# A nanobody interface on an Alicyclobacillus monooxygenase family protein

An arginine projects from a helix of the target, an antibiotic biosynthesis monooxygenase family protein from Alicyclobacillus, into a cluster of nanobody side chains. Around it lie a tryptophan, an aspartate and a hydrophobic patch shared with a second helix. All structures and outcomes here come from computation, and no affinity has been measured.

Target sequence: MKAVYARVIKVVLGAETGWEAQRIVDVLASVQRKFAGFINVKLLADYENGDYVSISFWETKENAMAAYQSIRNQLKQMIGDSFQWEPSVEYFEVYTPKEISLDSNET

Starting nanobody: EVQLLESGGGLVQPGGSLRLSCAASGRSLSDYFVAWFRQAPGKERELVSEISDDGSLRYADSVKGRFTISRDNSKNTLYLQMNSLKPEDTAVYYCNALRMTPDAVFNYWGQGTLVTVSS

Modelled complex:
Amino acid sequence: MKAVYARVIKVVLGAETGWEAQRIVDVLASVQRKFAGFINVKLLADYENGDYVSISFWETKENAMAAYQSIRNQLKQMIGDSFQWEPSVEYFEVYTPKEISLDSNET
Amino acid sequence: EVQLLESGGGLVQPGGSLRLSCAASGRSLSDYFVAWFRQAPGKERELVSEISDDGSLRYADSVKGRFTISRDNSKNTLYLQMNSLKPEDTAVYYCNALRMTPDAVFNYWGQGTLVTVSS
């Protein structure tokens, strides 16, 4: 079984940006699903403060890194000058915990 | 290159209906995220509704159940059917088309059409 990798991007856009953040992730997903090794993406959001974490999942770390290098300038164009620094970008190997059985025949 | 032209705005009484149109020229919008935004006086522009590139629909909570976004690919035109209009819907409505590729971002806006809801 190949290890799955997560690419984590943290961005702060501020209050009242939830719809924009969701649209940006949808647009990025539309592009990234065409790259080698893309699996899926999730947006974690604190909508009140405008703090967002995009977690995308990839077959390899190299896939995740190559995709980001291809789209990083476009991401900056789409977000504009909404923040003062580069987004935080980190990569993690995914460990899936053992499945917890919900249908146990014991009492 | 894409040009977007909105039409269908006007003055309407509360409870009334309008249909906005956005005609696109230059190229097909089928690969684009297409949307309606609005901007009320003294407020920031806000997303009202969108059709994603895969056809999925989304609506702002404030318009859910009252507005319907649609498109006709044969006419390369985006629509917004606005029912049960309220004074709070008064704004300039803008059509938007957005597409990202590995090489570029394509982001087009129309000039806007004014909707006034007043008795």
């Amino acid at each position: 079984m190949k290890a799955v990798y997560a690419r984590v991007i943290k961005v702060v856009l501020g209050a009242e940006t939830g719809w924009e953040a969701q649209r940006i992730v949808d647009v990025l997903a539309s592009v990234q699903r065409k790259f080698a090794g893309f699996i899926n993406v999730k947006l974690l959001a604190d909508y009140e403060n405008g703090d967002y974490v995009s977690i995308s999942f990839w077959e390899t770390k190299e896939n995740a890194m190559a995709a980001y290098q291809s789209i990083r300038n476009q991401l900056k164009q789409m977000i504009g000058d909404s923040f003062q620094w580069e987004p935080s970008v980190e990569y993690f190997e995914v460990y899936t915990p053992k499945e917890i059985s919900l249908d146990s025949n014991e009492t | 290159e894409v040009q977007l032209l909105e039409s269908g705005g006007g003055l309407v009484q509360p409870g009334g209906s309008l249909r906005l149109s956005c005609a696109a020229s230059g190229r097909s919008l089928s690969d684009y995220f297409v949307a309606w935004f609005r901007q009320a006086p003294g407020k920031e522009r806000e997303l009202v509704s969108e059709i994603s590139d895969d056809g999925s629909l989304r609506y702002a909570d404030s318009v859910k159940g009252r507005f319907t976004i649609s498109r006709d690919n044969s006419k390369n035109t985006l629509y917004l059917q606005m029912n049960s209009l309220k004074p709070e819907d008064t704004a300039v409505y803008y059509c938007n088309a957005l597409r990202m590729t590995p090489d570029a971002v394509f982001n087009y806006w129309g000039q806007g059409t004014l909707v006034t809801v007043s008795s």

Numbering is sequential along each chain, without antibody conventions. The arginine is the target's Arg23, initially contacted by the nanobody's Phe33, Phe37, Glu50, Asn96 and Leu98. Each design mutates the best nanobody so far, called the parent, and is compared with it.

## The helix bearing Arg23

The first design makes Phe33Tyr in CDR1. The parent's ring lies against target Asp26, Val27 and Ser30, and its backbone hydrogen-bonds to Arg23. Predicted binding is greatly reduced, and no reliable binding arrangement emerges. The ring may fit too closely to accept an added hydroxyl.

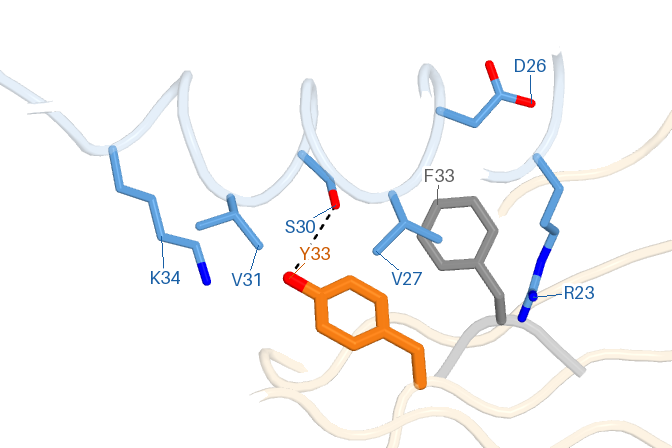
Phe33Tyr near target Asp26, Val27 and Ser30, with the old side chain gray, the new one orange and target residues blue. Each close-up shows one of several predicted models, with close polar atoms joined by dashes; some don't hold up in repeat predictions, and the text doesn't count them.

The next design pairs Phe33Tyr with Asp53Arg in CDR2, where the aspartate hydrogen-bonds to target Ser30 and forms a salt bridge with target Arg33. Predicted affinity is far lower, again without a dependable model of the complex. Two arginines could repel, but the tyrosine alone already causes a large drop.

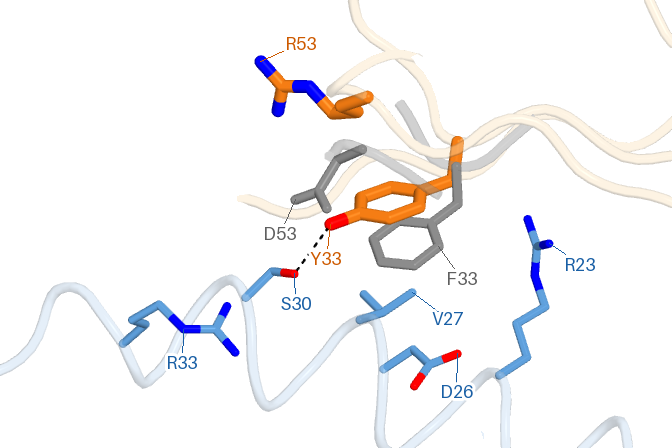
Phe33Tyr and Asp53Arg near target Asp26, Ser30 and Arg33.

Glu50Arg and Pro102Val are tried together. Glu50 in CDR2 forms a salt bridge with target Arg23, although it also lies near the like-charged Asp26. Pro102 in CDR3 touches target Val31 and Phe35, and its backbone hydrogen-bonds to Gln74. This is expected to be a much weaker binder, and its placement is uncertain. A positive charge facing Arg23 is a plausible cause, though the mutations cannot be separated.

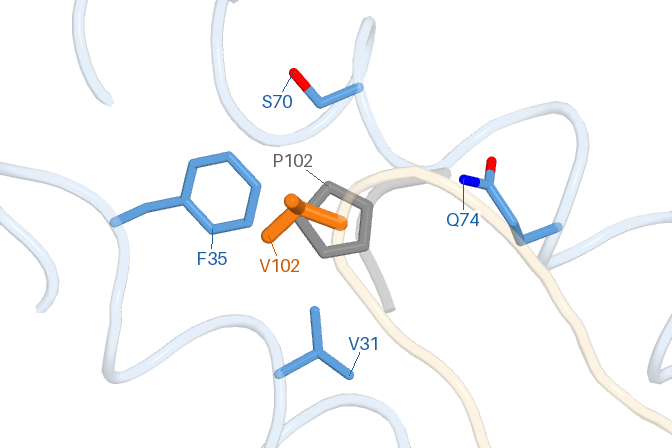
Pro102Val near target Val31, Phe35 and Gln74.

Asn96Glu, at the base of CDR3, replaces a side chain that hydrogen-bonds to target Arg23. Predicted binding is essentially unchanged, and the parent stays. The glutamate makes a salt bridge, but the binder's Phe33 and Leu98 lose their contacts with that arginine, perhaps cancelling the gain.

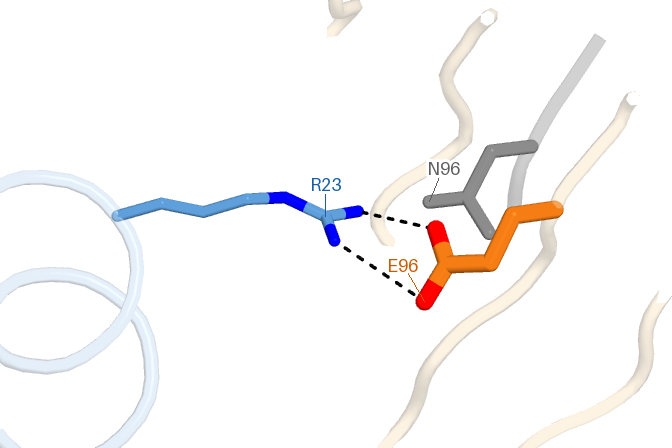
Asn96Glu beside target Arg23.

## CDR3 and the hydrophobic patch

Pro102Gly removes the ring that rests on target Val31 and Phe35. Predicted binding is weaker, with no trustworthy pose. Glycine offers no side chain to the patch and may leave the loop too flexible.

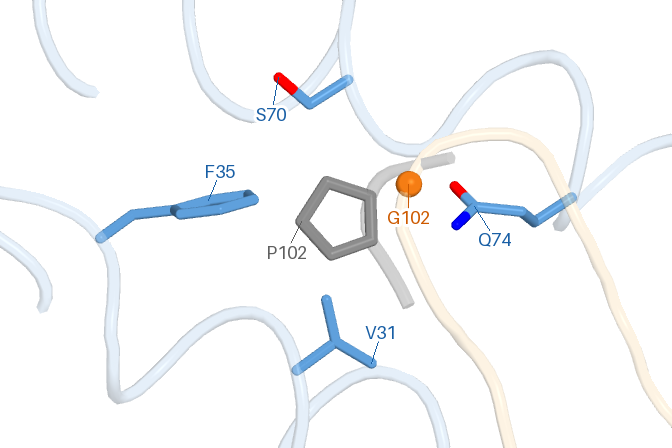
Pro102Gly near target Val31 and Phe35.

Another CDR3 design combines Asp103Glu with Val105Leu. Asp103 only grazes target Gln74, while Val105 lies against Gln74 and Gln77. Predicted binding is greatly improved, and this design becomes the parent. Leu105 keeps both contacts and reaches target Met78, whereas Glu103 stays peripheral; the backbone hydrogen bond from binder Phe33 to Arg23 disappears. The leucine's longer hydrophobic reach is the likelier explanation, although neither mutation is tested alone.

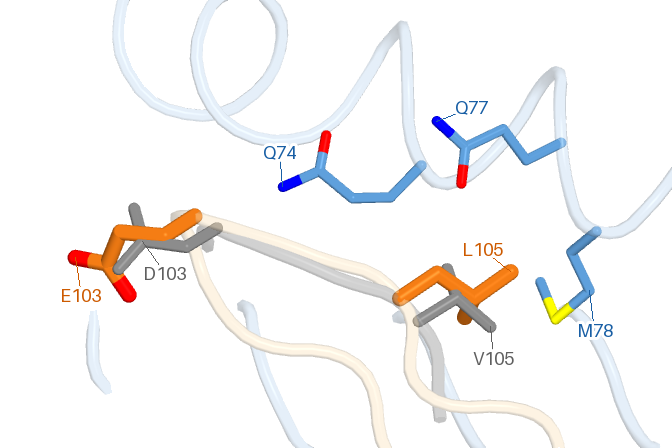
Val105Leu and Asp103Glu near target Gln74, Gln77 and Met78.

Leu98Asp puts a carboxylate where the CDR3 leucine contacts target Arg23 and Val27. The mutation is expected to reduce affinity sharply, and the complex cannot be modelled with confidence. Despite the nearby positive charge, burying an aspartate against valine probably costs too much in lost hydration and packing.

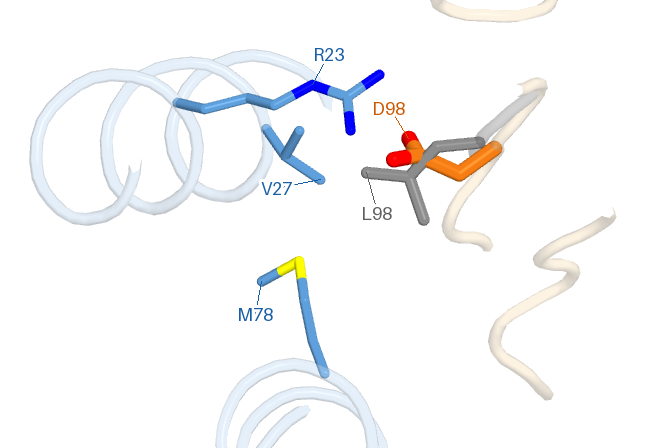
Leu98Asp, overlaid on the parent's pose, near target Arg23, Val27 and Met78.

Leu105Ile exchanges the side chain touching target Gln74, Gln77 and Met78 for its isomer. Predicted affinity is much lower. Isoleucine misses Gln74, and the binder's Met100 loses target Ile71. Shape seems to matter as well as hydrophobicity: isoleucine, like the original valine, branches next to the backbone, and leucine branches one carbon farther out.

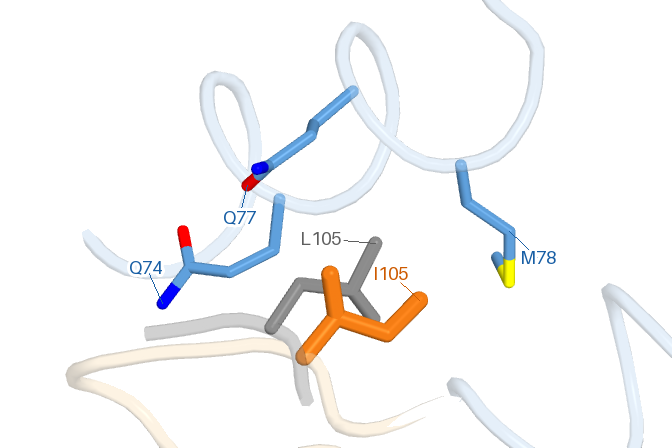
Leu105Ile near target Gln74, Gln77 and Met78.

## The margins of the interface

Ala35Trp in CDR1 is combined with Asp53Asn. The alanine makes only slight contact with target Arg23, and the aspartate hydrogen-bonds to target Ser30. Predicted binding is reduced. Trp35 lies against Arg23, while Asn53 has no stable partner. The binder's Glu50 trades its Arg23 salt bridge for contacts with target Trp19, Leu98 loses Arg23, and Met100 loses Ile71. The bulky ring may displace the arginine's partners, though the missing hydrogen bond could also contribute.

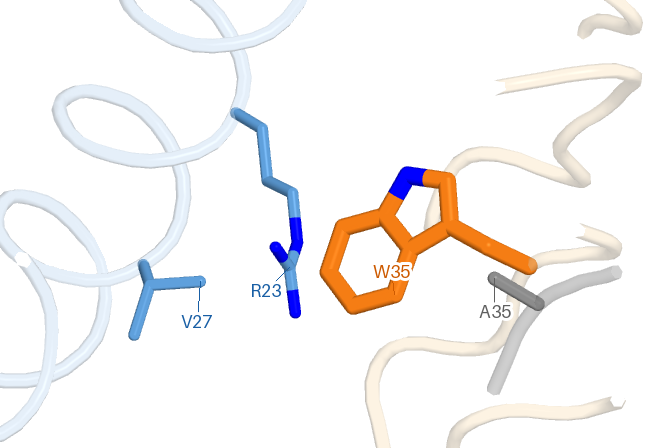
Ala35Trp near target Arg23 and Val27.

The following design carries Arg58Asp and Pro102Thr. In the parent, Arg58 of CDR2 hydrogen-bonds to target Gln22, and Pro102 touches target Val31 and Phe35. The pair is expected to reduce affinity. Asp58 contacts Trp19 but makes no bond to Gln22; Thr102 keeps Phe35 and the backbone bond to Gln74 but loses Val31. The shorter, acidic residue may suit the surface near target Asp26 poorly, although either mutation could be responsible.

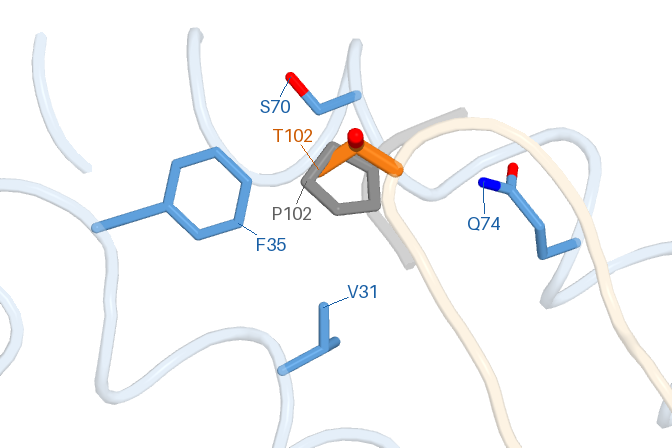
Pro102Thr near target Val31, Phe35 and Gln74.

Ser52Lys lengthens a CDR2 side chain that has no consistent contact with the target. Predicted binding is stronger, so the lysine is carried forward in a new parent. It lies along target Asp26 and forms a salt bridge with it. Its positive charge may also ease the repulsion between that aspartate and the binder's Glu50.

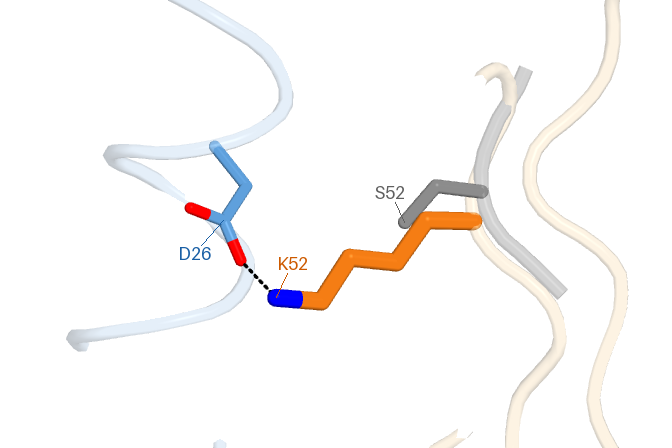
Ser52Lys beside target Asp26.

Ala104Pro alters a CDR3 residue that only brushes target Gln74. The result is expected to be a far weaker binder. Proline's contact is equally slight, and the binder's distant Asp53 loses its hydrogen bond to Ser30. These contacts hardly account for so large a drop; proline may force an unfavorable loop conformation.

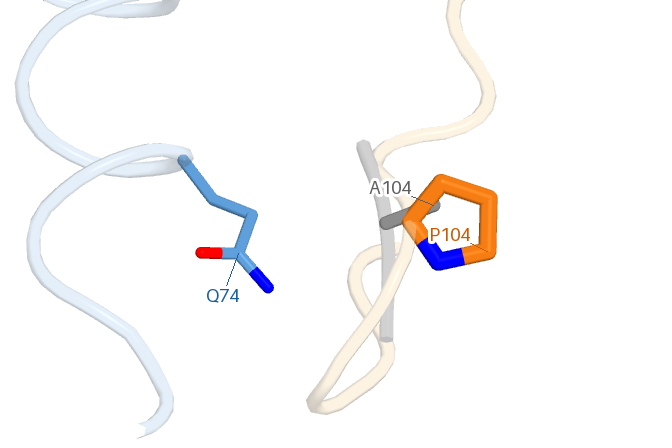
Ala104Pro beside target Gln74.

## Aromatic positions in CDR1 and CDR2

Phe33Trp enlarges the ring lying against target Asp26, Val27 and Ser30. Predicted binding is much weaker, and no convincing pose is found. As with tyrosine, there may be no room for anything beyond a phenyl ring.

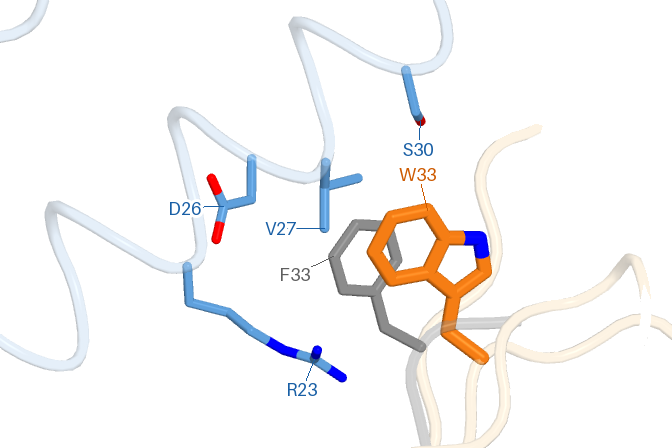
Phe33Trp near target Asp26, Val27 and Ser30.

Tyr59Ile changes a CDR2 residue in glancing contact with target Trp19. Predicted affinity is about the same, and the parent is retained. Isoleucine is just as peripheral, which probably explains the tolerance, although the binder's Glu50 loses some packing with Arg23.

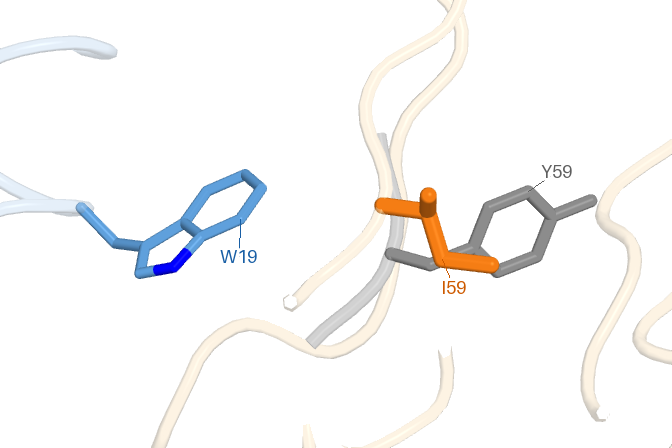
Tyr59Ile beside target Trp19.

Phe33Met and Arg58Tyr come together, replacing the ring against target Asp26, Val27 and Ser30 and the arginine that touches Trp19 and hydrogen-bonds to Gln22. Predicted binding is greatly reduced, and the binder has no well-defined placement. Flexible methionine may be a poor substitute for a flat ring, but the tyrosine could share the blame.

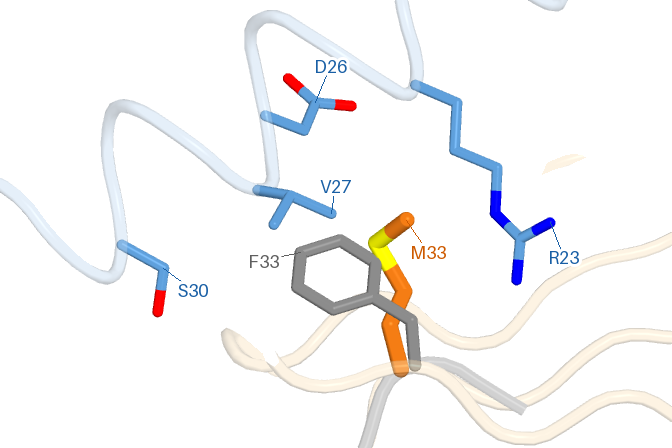
Phe33Met near target Asp26, Val27 and Ser30.

## The CDR3 tip and the partners of Arg23

Pro102Ala trims the residue touching target Val31 and Phe35 to a methyl group. Predicted binding is effectively unchanged, and proline stays. Alanine loses Val31 but keeps Phe35 and the backbone bond to Gln74. Set beside the glycine result, this suggests that a small side chain suffices, for packing or to restrain the loop.

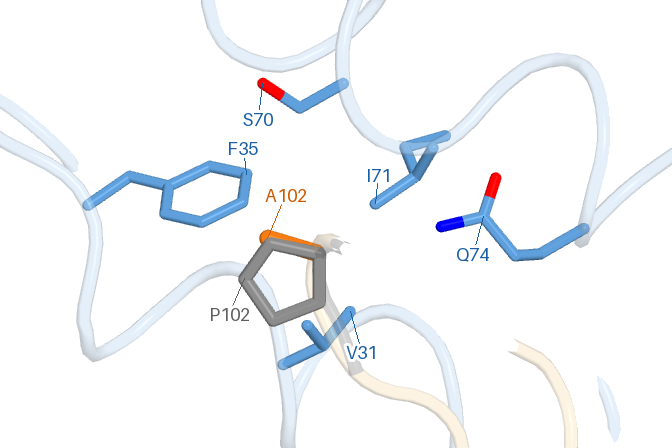
Pro102Ala near target Val31, Phe35 and Gln74.

Ala35Tyr and Leu105Asn replace the alanine at the edge of target Arg23 and the leucine spanning target Gln74, Gln77 and Met78. Predicted affinity is far lower. Asn105 keeps only Gln74. Tyr35 contacts Arg23, and the binder's Glu50 again leaves that arginine for Trp19, while Lys52 loses packing with Asp26. New contacts from binder Leu47 to Arg23 and from the Pro102 backbone to Ser70 do not compensate. Both crowding at the arginine and lost hydrophobic contact probably count.

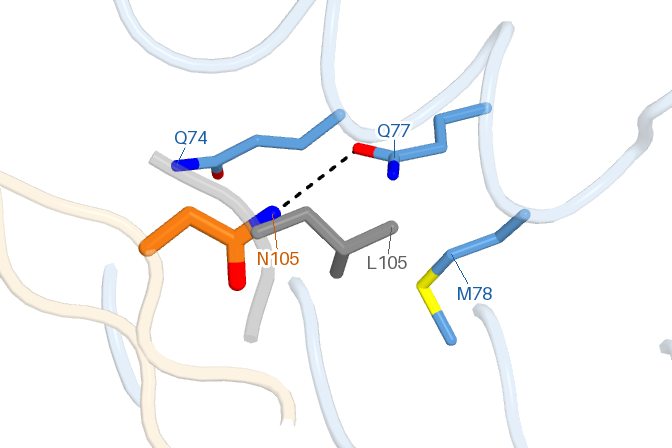
Leu105Asn near target Gln74, Gln77 and Met78.

Glu50Gln with Arg58Ser removes two charges from CDR2. The glutamate forms the salt bridge with target Arg23, and the arginine contacts target Trp19 and Gln22. Together they are expected to reduce affinity greatly. Gln50 makes only a hydrogen bond to Arg23, Ser58 has no lasting contact, and the binder's Asp53 loses Ser30. Any relief of repulsion with Asp26 appears to be outweighed by these losses.

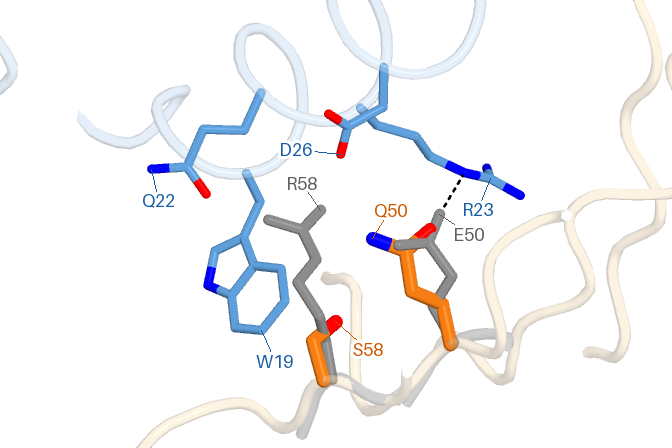
Glu50Gln and Arg58Ser near target Trp19, Gln22, Arg23 and Asp26.

## The interface as a whole

The best design carries Ser52Lys, Asp103Glu and Val105Leu. Its predicted binding is far stronger than that of the starting nanobody, and its interface is modelled with moderate confidence.

Final nanobody: EVQLLESGGGLVQPGGSLRLSCAASGRSLSDYFVAWFRQAPGKERELVSEIKDDGSLRYADSVKGRFTISRDNSKNTLYLQMNSLKPEDTAVYYCNALRMTPEALFNYWGQGTLVTVSS

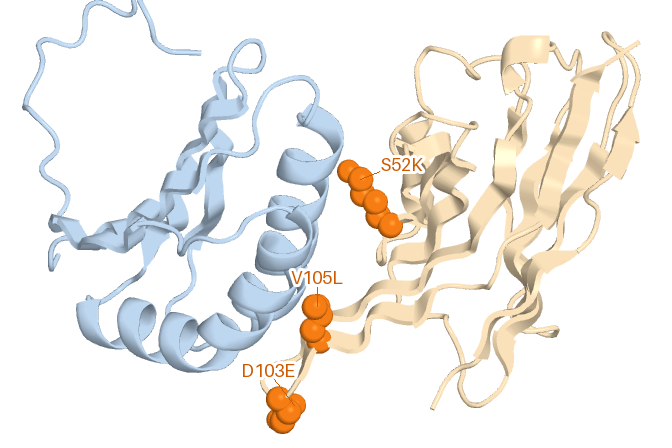
The final complex, with the target pale blue, the binder pale orange and the side chains that differ from the start as orange spheres.

Along the first helix, the predictions favor phenylalanine at binder position 33 and complementary charges: Glu50 for target Arg23 and Lys52 for target Asp26. The binder's Asp53 and Arg58 supply hydrogen bonds to Ser30 and Gln22, although they and Glu50 are changed only alongside other mutations. In CDR3, the predictions favor a hydrophobic residue at 98, proline or alanine at 102, and leucine at 105, reaching target Met78. Binder Met100 sits centrally in the same patch but is untested, while positions 59 and 96 each tolerate the substitution tried.

The predictions argue against larger rings at binder position 33, aspartate at 98, glycine at 102, proline at 104 and isoleucine at 105. Less directly, they also disfavor bulky aromatics at binder position 35, which appear to separate target Arg23 from its salt-bridge partner.